The starting design was an 89-residue helical minibinder against a bacterial DUF305 domain-containing protein.

Target sequence: MKARNTLFAVLMLSLPAISAEHSEMKMTDMSTSASSQEYMAGMKDMHDKMMAAVNESDPDKAFAKGMVAHHEGAIAMAETELKYGKVPKMRKLAQDIIKAQKGEIEQMNKWLDSQK

Starting binder: MSELEKMLEKLKEYRDKAEEPVKELFDMMIDYVEAAIKNPNGKEIMIIAAIAMIIENFYFMALADPKKAKEYEKLAKELKKLLDEYINS

Co-folded model of the target and the binder:
Amino acid sequence: MKARNTLFAVLMLSLPAISAEHSEMKMTDMSTSASSQEYMAGMKDMHDKMMAAVNESDPDKAFAKGMVAHHEGAIAMAETELKYGKVPKMRKLAQDIIKAQKGEIEQMNKWLDSQK
Amino acid sequence: MSELEKMLEKLKEYRDKAEEPVKELFDMMIDYVEAAIKNPNGKEIMIIAAIAMIIENFYFMALADPKKAKEYEKLAKELKKLLDEYINS
């Protein structure tokens, strides 16, 4: 198996795997449009940070910056779920995502700070 | 044509047919792939991670908008297929 496949599998395991859920799983009607716009805003914030990472010439710094951006994007999505979502199982997953990925962000930011 | 160039061509086809907010998500993925084509050394992990996040974002958007859920799920599955083709190339 290629190293890219291994990294992809690890990253996908860090996010909720909702592709198997029913098409009839629903958020409330009152949150539908607003929550979609907040998911979009989180992707815009991630995009700016990810582009900074792809322009980094040091591969270790590029990895750390890119993974921080990725994890902040995942946290933003989870926070949007906590703001608008009402399904307890999905809200629990969102909380678990936030907790796990904050630790990794702290670790990568500590290393990045040591490289200044 | 390289695998990144094949992916870029497909992303542009989707972008050209898309309306907002979907169009903007494809613009972001196009930016990542174009950057990787221009500066290929060591960028694969980052573009894979960024595209995977956008795929997951489509699934969250499907939960948030039941009227658009089938569309968002279809796009997520097609994007995952493109990403898998690249990874396995």

All structures and binding outcomes here were computed from models of the two proteins together, and none was measured.

The binder sat on a methionine-rich surface, mainly through helices 2 and 3. Along helix 2, P21, L25, M28 and Y32 covered the target's M40, M43, H47, M50 and M51, while D31 hydrogen-bonded to target H47 and E24 formed a salt bridge with target K44. On helix 3, M53 lay among the target's M43, M46, H70, G73, A74 and M77, and the binder's own M46 rested on target A62 and G66. From helix 4, I87 reached target R4 and F8.

## Step 1: E44→L and L83→F

The predicted verdict on E44→L in helix 3 with L83→F in helix 4 was a roughly equivalent binder. Neither original residue had a steady hold on the target, and the variant could not be placed reliably, so its contacts offered no explanation. The starting design remained the current lead.

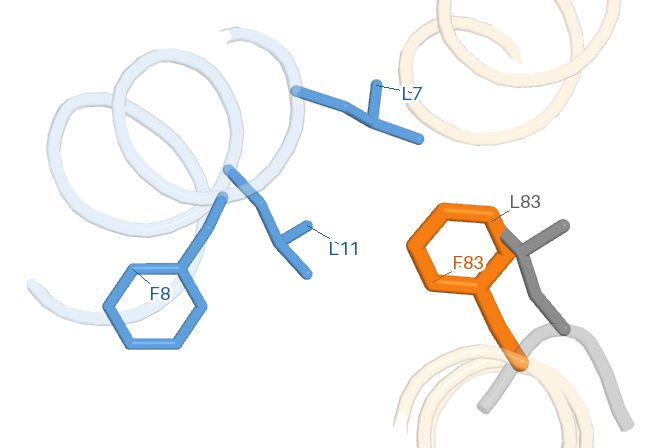
L83→F near target L7, F8 and L11, with the old side chain gray, the new one orange and the target's residues blue. The close-ups each come from a single predicted structure, whose polar contacts are dashed; the discussion ignores those that don't recur across predictions.

## Step 2: M46→H, A50→I and N57→I

Predicted binding after M46→H, A50→I and N57→I, all in helix 3, was weaker, and the mutations were dropped. Binder M46 had touched target A62 and G66, A50 had met target M50, and N57 had met target M43. The variant's position was uncertain. A polar ring or branched side chains may have fitted poorly here, but no single mutation could be blamed.

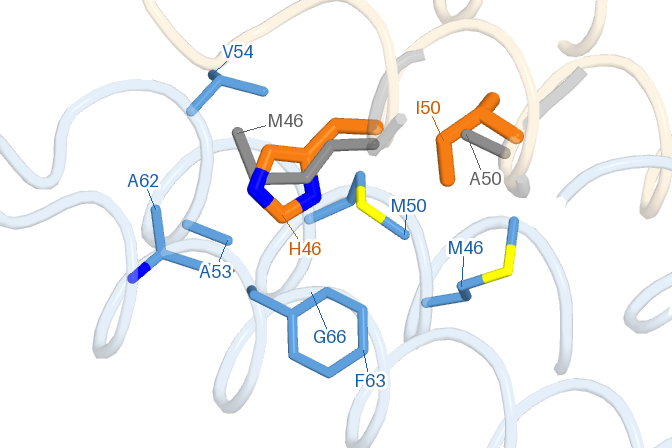
M46→H and A50→I, overlaid on the earlier design's pose, with target M50, A62 and G66.

## Step 3: Y32→F

Against the current lead, Y32→F in helix 2 was predicted to bind better, and it was kept. Both rings lay against target H47, M50 and M51. Removing the hydroxyl plausibly suited the nonpolar methionines. The gain came even though binder E24 lost its salt bridge to target K44 and binder A35 lost touch with target V54.

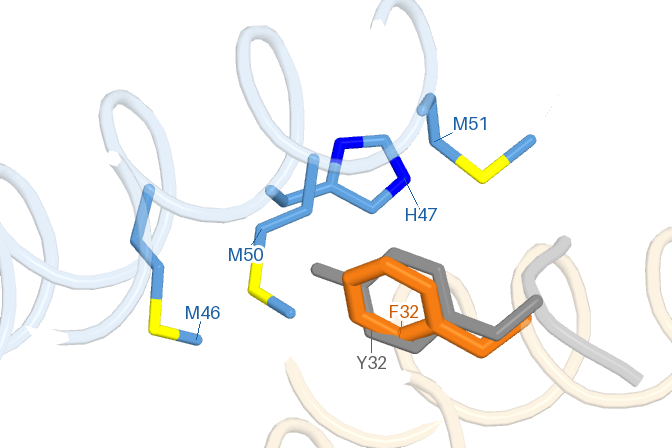
Y32→F beside target M46, H47, M50 and M51.

## Step 4: A36→G, M46→L and A64→S

Swapping in A36→G, M46→L and A64→S gave a stronger predicted binder, and all three were carried forward. In helix 3, L46 kept target V54, A62 and G66, left A53, and picked up M50 and M67. At that helix's far end, A64 had only grazed the target, whereas S64 met target M30 and S31, with backbone hydrogen bonding to S31. Position 36 in helix 2 made no lasting contact either way. Leucine's nonpolar fit or the new hydrogen bonding could have helped.

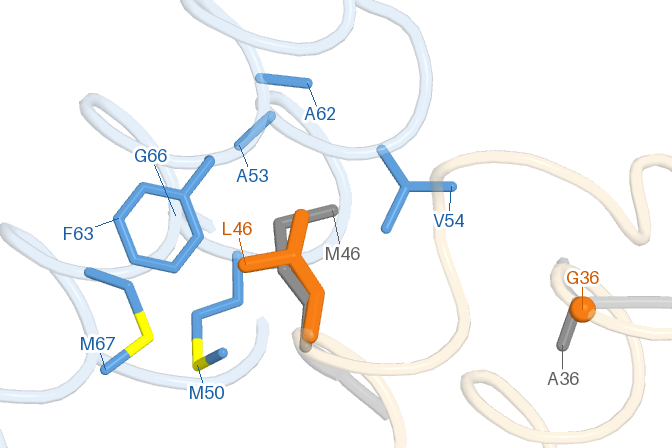
M46→L and A36→G, with target M50, V54, A62, G66 and M67.

## Step 5: D31→I and E73→Y

For the D31→I and E73→Y variant, expected binding was far weaker than the current lead's, and it was set aside. In helix 2, D31 had hydrogen-bonded to target H47 and touched M51; in helix 4, E73 had rested on target H22. No dependable pose emerged. Isoleucine's side chain cannot form that hydrogen bond, a possible cost that was not separated from the tyrosine's effect.

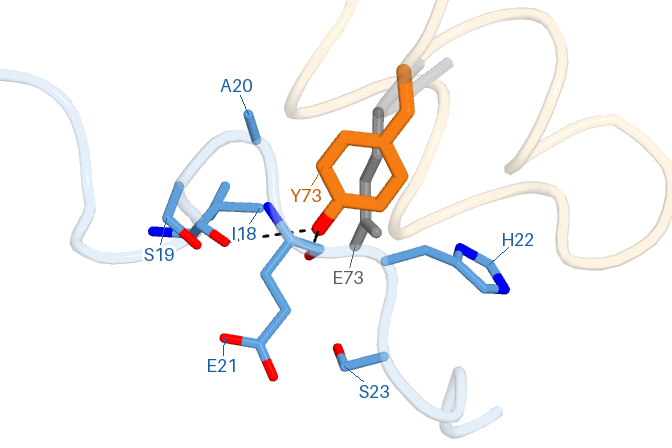
E73→Y near the target stretch from I18 to S23, including H22.

## Step 6: M53→F

The computed verdict on M53→F in helix 3 was a severely impaired binder, so methionine stayed. The ring met the same target residues: M43, M46, H70, G73, A74 and M77. However, binder A49 lost its packing and backbone hydrogen bond with target H70, binder F60 left target I18, and binder I54 gained target M43. The rigid ring probably displaced the helix where flexible methionine had fitted.

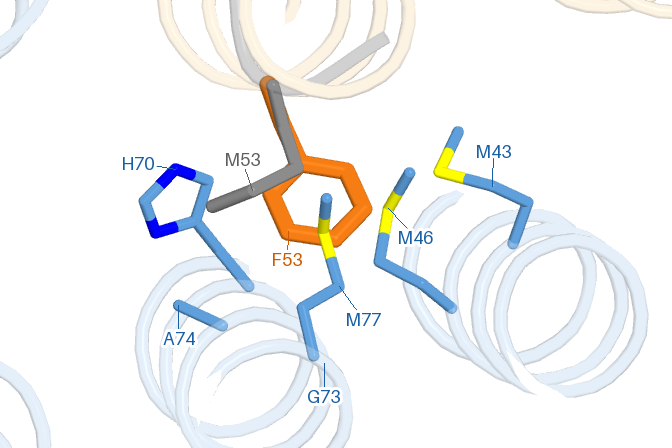
M53→F among target M43, M46, H70, G73, A74 and M77.

## Step 7: M28→V, N57→D and Y86→E

Modelled binding after M28→V, N57→D and Y86→E was far weaker, and none was kept. Binder M28 had spanned target M43, K44 and H47, N57 had touched target M43 and M77, and the backbone of Y86 in helix 4 had bonded to target R4. Without a trustworthy pose, valine's shorter reach and aspartate's charge beside methionines were only possible explanations.

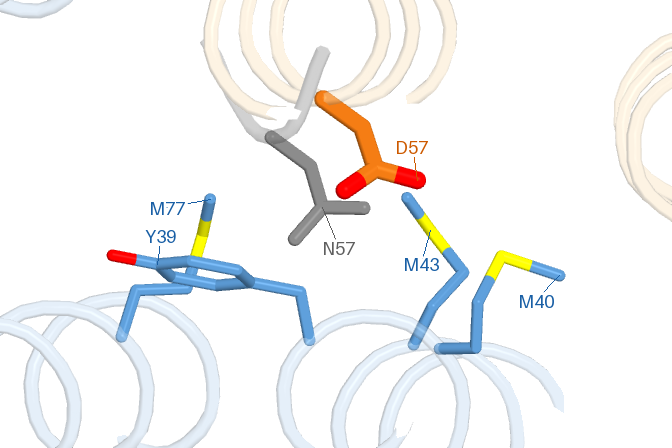
N57→D with target Y39, M40, M43 and M77.

## Step 8: L25→R, F32→R and A50→L

Compared with the current lead, the L25→R, F32→R and A50→L variant was predicted to be far worse and was discarded. Binder L25 had covered target M40 and M43, while F32 and A50 shared target M50. The variant had no well-defined placement. Charged arginines on this oily surface were a likely penalty, though crowding by leucine could also have contributed.

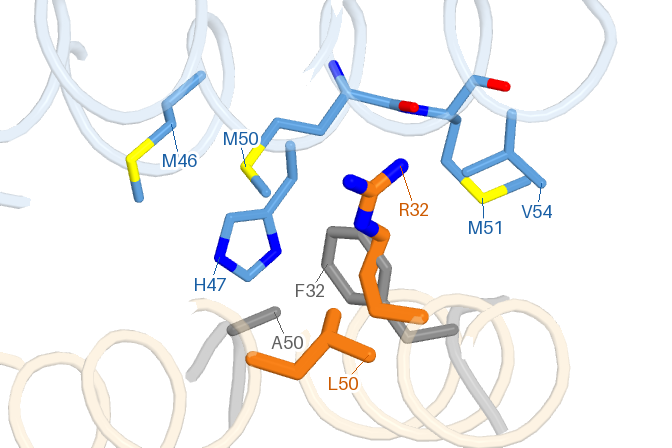
F32→R and A50→L near target H47, M50, M51 and V54.

## Step 9: N57→Y

Putting N57→Y into helix 3 left a much weaker predicted binder, and asparagine was retained. It had touched target M43 and M77; tyrosine instead met Y39, M40 and M43 and hydrogen-bonded to the target's S36 backbone. Meanwhile, binder P21 and E24 lost target M40, and binder L25 lost target M43. The larger residue seemed to gain its contacts at the expense of helix 2.

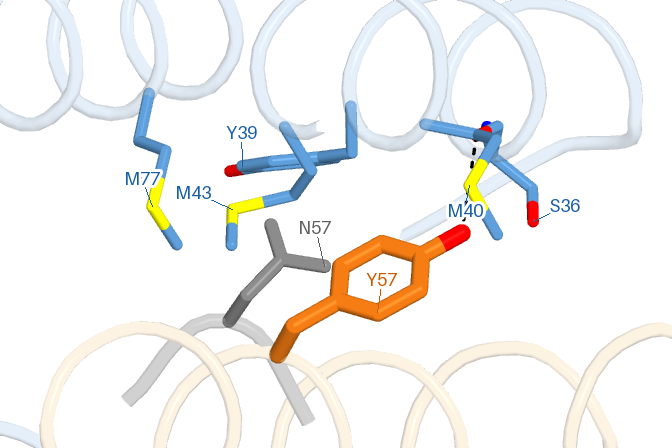
N57→Y among target S36, Y39, M40, M43 and M77.

## Step 10: V22→A, E56→Q and F60→A

With V22→A, E56→Q and F60→A, binding was expected to be stronger, and this variant became the current lead. In helix 3, position 56 moved from target L15 and I18 to M77, while A60 kept target Y39 and M77 but gave up I18 and E81. Position 22 in helix 2 had no consistent target contact. Shedding a charge and a bulky ring may have helped helix 3 settle, though the effects were not isolated.

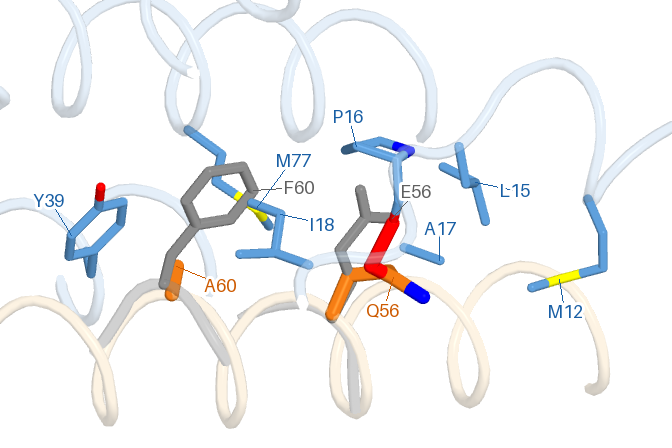
E56→Q and F60→A with target L15, I18, Y39 and M77.

## Step 11: M53→F

On this background, the predicted verdict on M53→F was a greatly impaired binder, and it was dropped. Phenylalanine kept most of methionine's partners but missed target L15. Binder A49 again lost its hydrogen bond to target H70, binder M61 left target Y39, and binder I54 met target M43, suggesting a similar displacement.

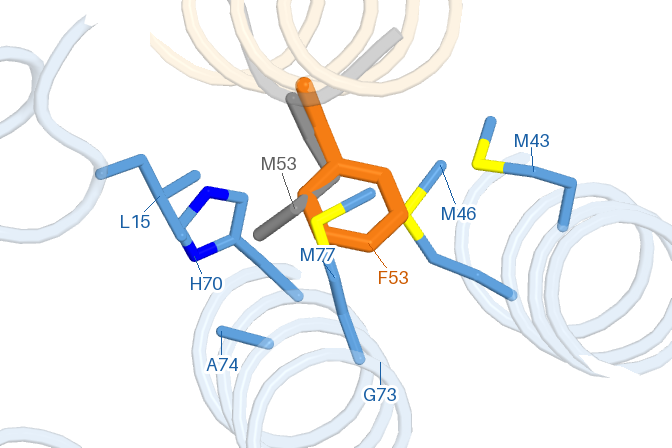
M53→F with target L15, M43, M46, H70 and M77.

## Step 12: M53→F and I87→L

Computed binding after M53→F with I87→L was far weaker, and neither was adopted. This time position 53 retained target L15 but lost H70, and binder Q56 and A60 both left target M77. The A49 hydrogen bond also disappeared. In helix 4, L87 kept target R4 and F8 but lost N5. Given the earlier results, phenylalanine was the likelier cause.

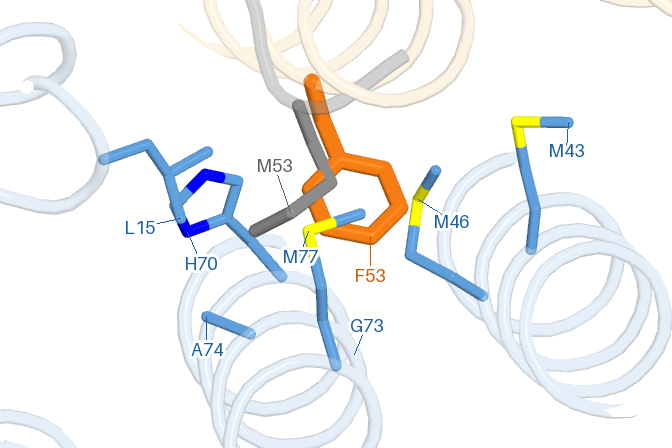
M53→F amid target L15, M43, H70, G73, A74 and M77.

## Step 13: M28→Q, A35→M and G42→F

Set against the current lead, M28→Q, A35→M and G42→F fared far worse in prediction and were rejected. In helix 2, Q28 held target H47 but lost M43 and K44. Binder M35 added target V54 to its M51 contact, and F42, at a previously unengaged loop position, reached both. Binder K43 and L46 lost target V54. The added bulk may have displaced existing contacts while glutamine weakened the nonpolar packing.

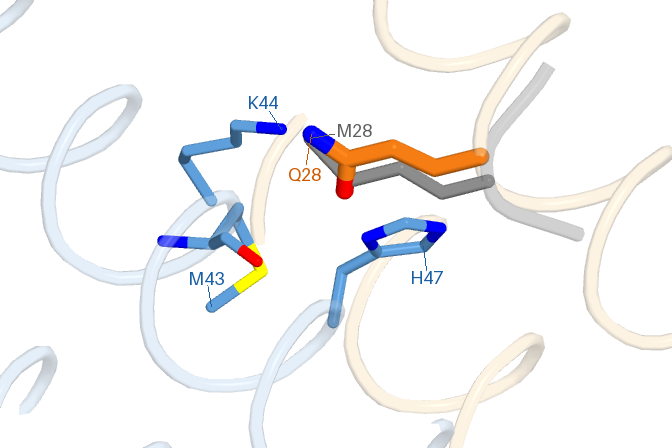
M28→Q beside target M43, K44 and H47.

## Step 14: G36→A, A60→F and S64→A

Restoring three starting residues through G36→A, A60→F and S64→A produced a much weaker predicted binder, so the current lead stood. F60 regained target E81, but A64 lost serine's contact with target M27 and its backbone hydrogen bond to T32. Binder A36 brushed target V54, while D31 lost its hydrogen bond to target H47 and F32 left that histidine. The disturbance there may have mattered, but could not be traced to one reversal.

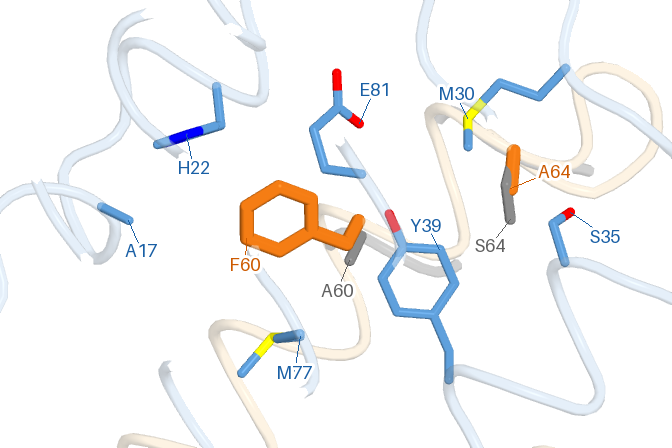
A60→F and S64→A with target S35, Y39, M77 and E81.

## Step 15: L63→G and D65→E

The L63→G and D65→E variant was expected to bind more strongly than the current lead, and replaced it. Position 63, late in helix 3, only skimmed the target in either form. In the following loop, D65 had touched target T32, whereas E65 lay against target S36 and hydrogen-bonded to it. Binder N57, Y59 and S64 gained target Y39, S19 and S36 respectively, although binder M61 lost Y39. Glutamate's longer reach, perhaps aided by glycine's flexibility, may have anchored this end.

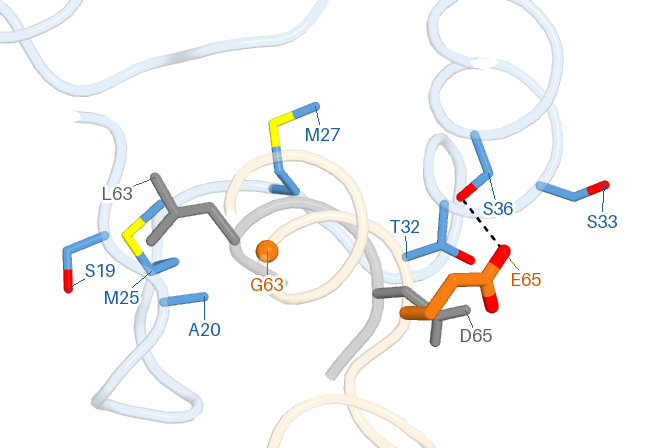
L63→G and D65→E with target M25, M27, T32 and S36.

## Step 16: M53→F, N57→Y and K80→E

The modelled verdict on M53→F, N57→Y and K80→E was a heavily impaired binder, and all were discarded. Position 53 lost target L15, position 57 traded target M77 for M40, and E80 in helix 4 scarcely reached target M12. Binder E24 regained its salt bridge to target K44, but E24 and L25 lost target M40 and M43 respectively. Both aromatic mutations had been unfavorable alone and probably were here too.

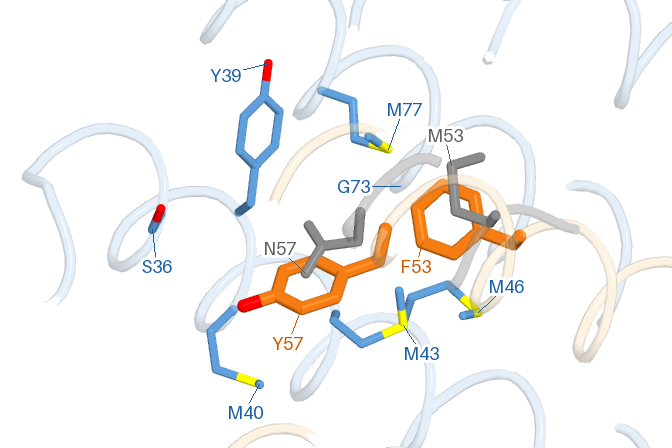
M53→F and N57→Y with target Y39, M40, M43, M46 and M77.

## Step 17: M53→F

Predicted binding after M53→F alone was far weaker, leaving the current lead unchanged. The ring lost methionine's contacts with target L15 and H70, and binder N57 left target Y39. Binder I54 moved against target M43, as in every F53 variant, again suggesting a shifted helix.

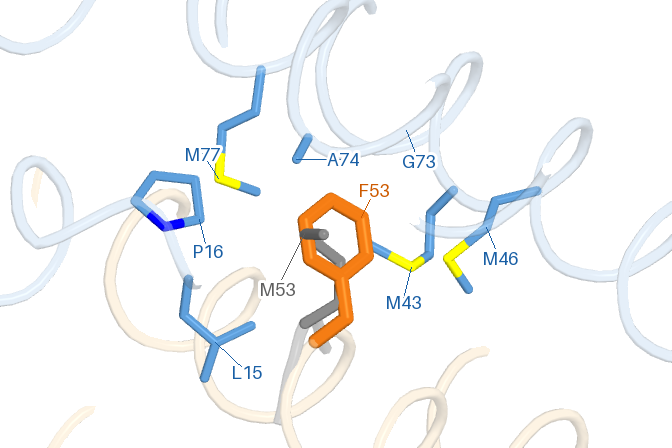
M53→F near target L15, P16, M43, M46 and M77.

## The resulting design

The best design came from step 15 and was predicted to bind far better than the start, with a confidently modelled interface. It carried V22→A, Y32→F, A36→G, M46→L, E56→Q, F60→A, L63→G, A64→S and D65→E.

Final binder: MSELEKMLEKLKEYRDKAEEPAKELFDMMIDFVEAGIKNPNGKEILIIAAIAMIIQNFYAMAGSEPKKAKEYEKLAKELKKLLDEYINS

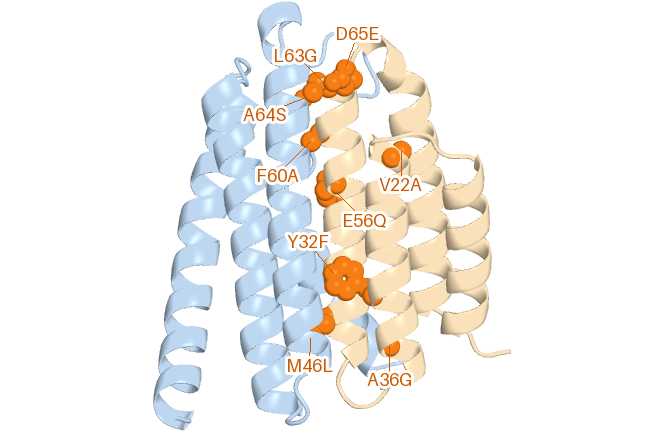
The whole final complex, with the target pale blue, the binder pale orange and side chains that differ from the start as orange spheres.

## What this target wants

The predictions favored nonpolar side chains of well-matched size against the target's methionines: binder L25, M28 and F32 on helix 2, and L46, A50 and M53 on helix 3. Single mutations gave the clearest preferences, for phenylalanine over tyrosine at 32, methionine over phenylalanine at 53, and asparagine over tyrosine at 57.

Around that core, the favored design used polar groups for hydrogen bonds, from binder D31, K43, S64 and E65 to target H47, the E56 backbone, S35 and S36 respectively. It also had neutral Q56 and small residues at 36, 60 and 63, although these, like L46, S64 and E65, were supported only in combination.

The predictions argued most firmly against the aromatic replacements at 53 and 57, which kept or added local contacts while costing others nearby. More tentatively, they disfavored charges at 25, 32 and 57, a shorter or polar residue at 28, extra bulk at 35, 42 and 50, and losing the hydrogen bond from D31.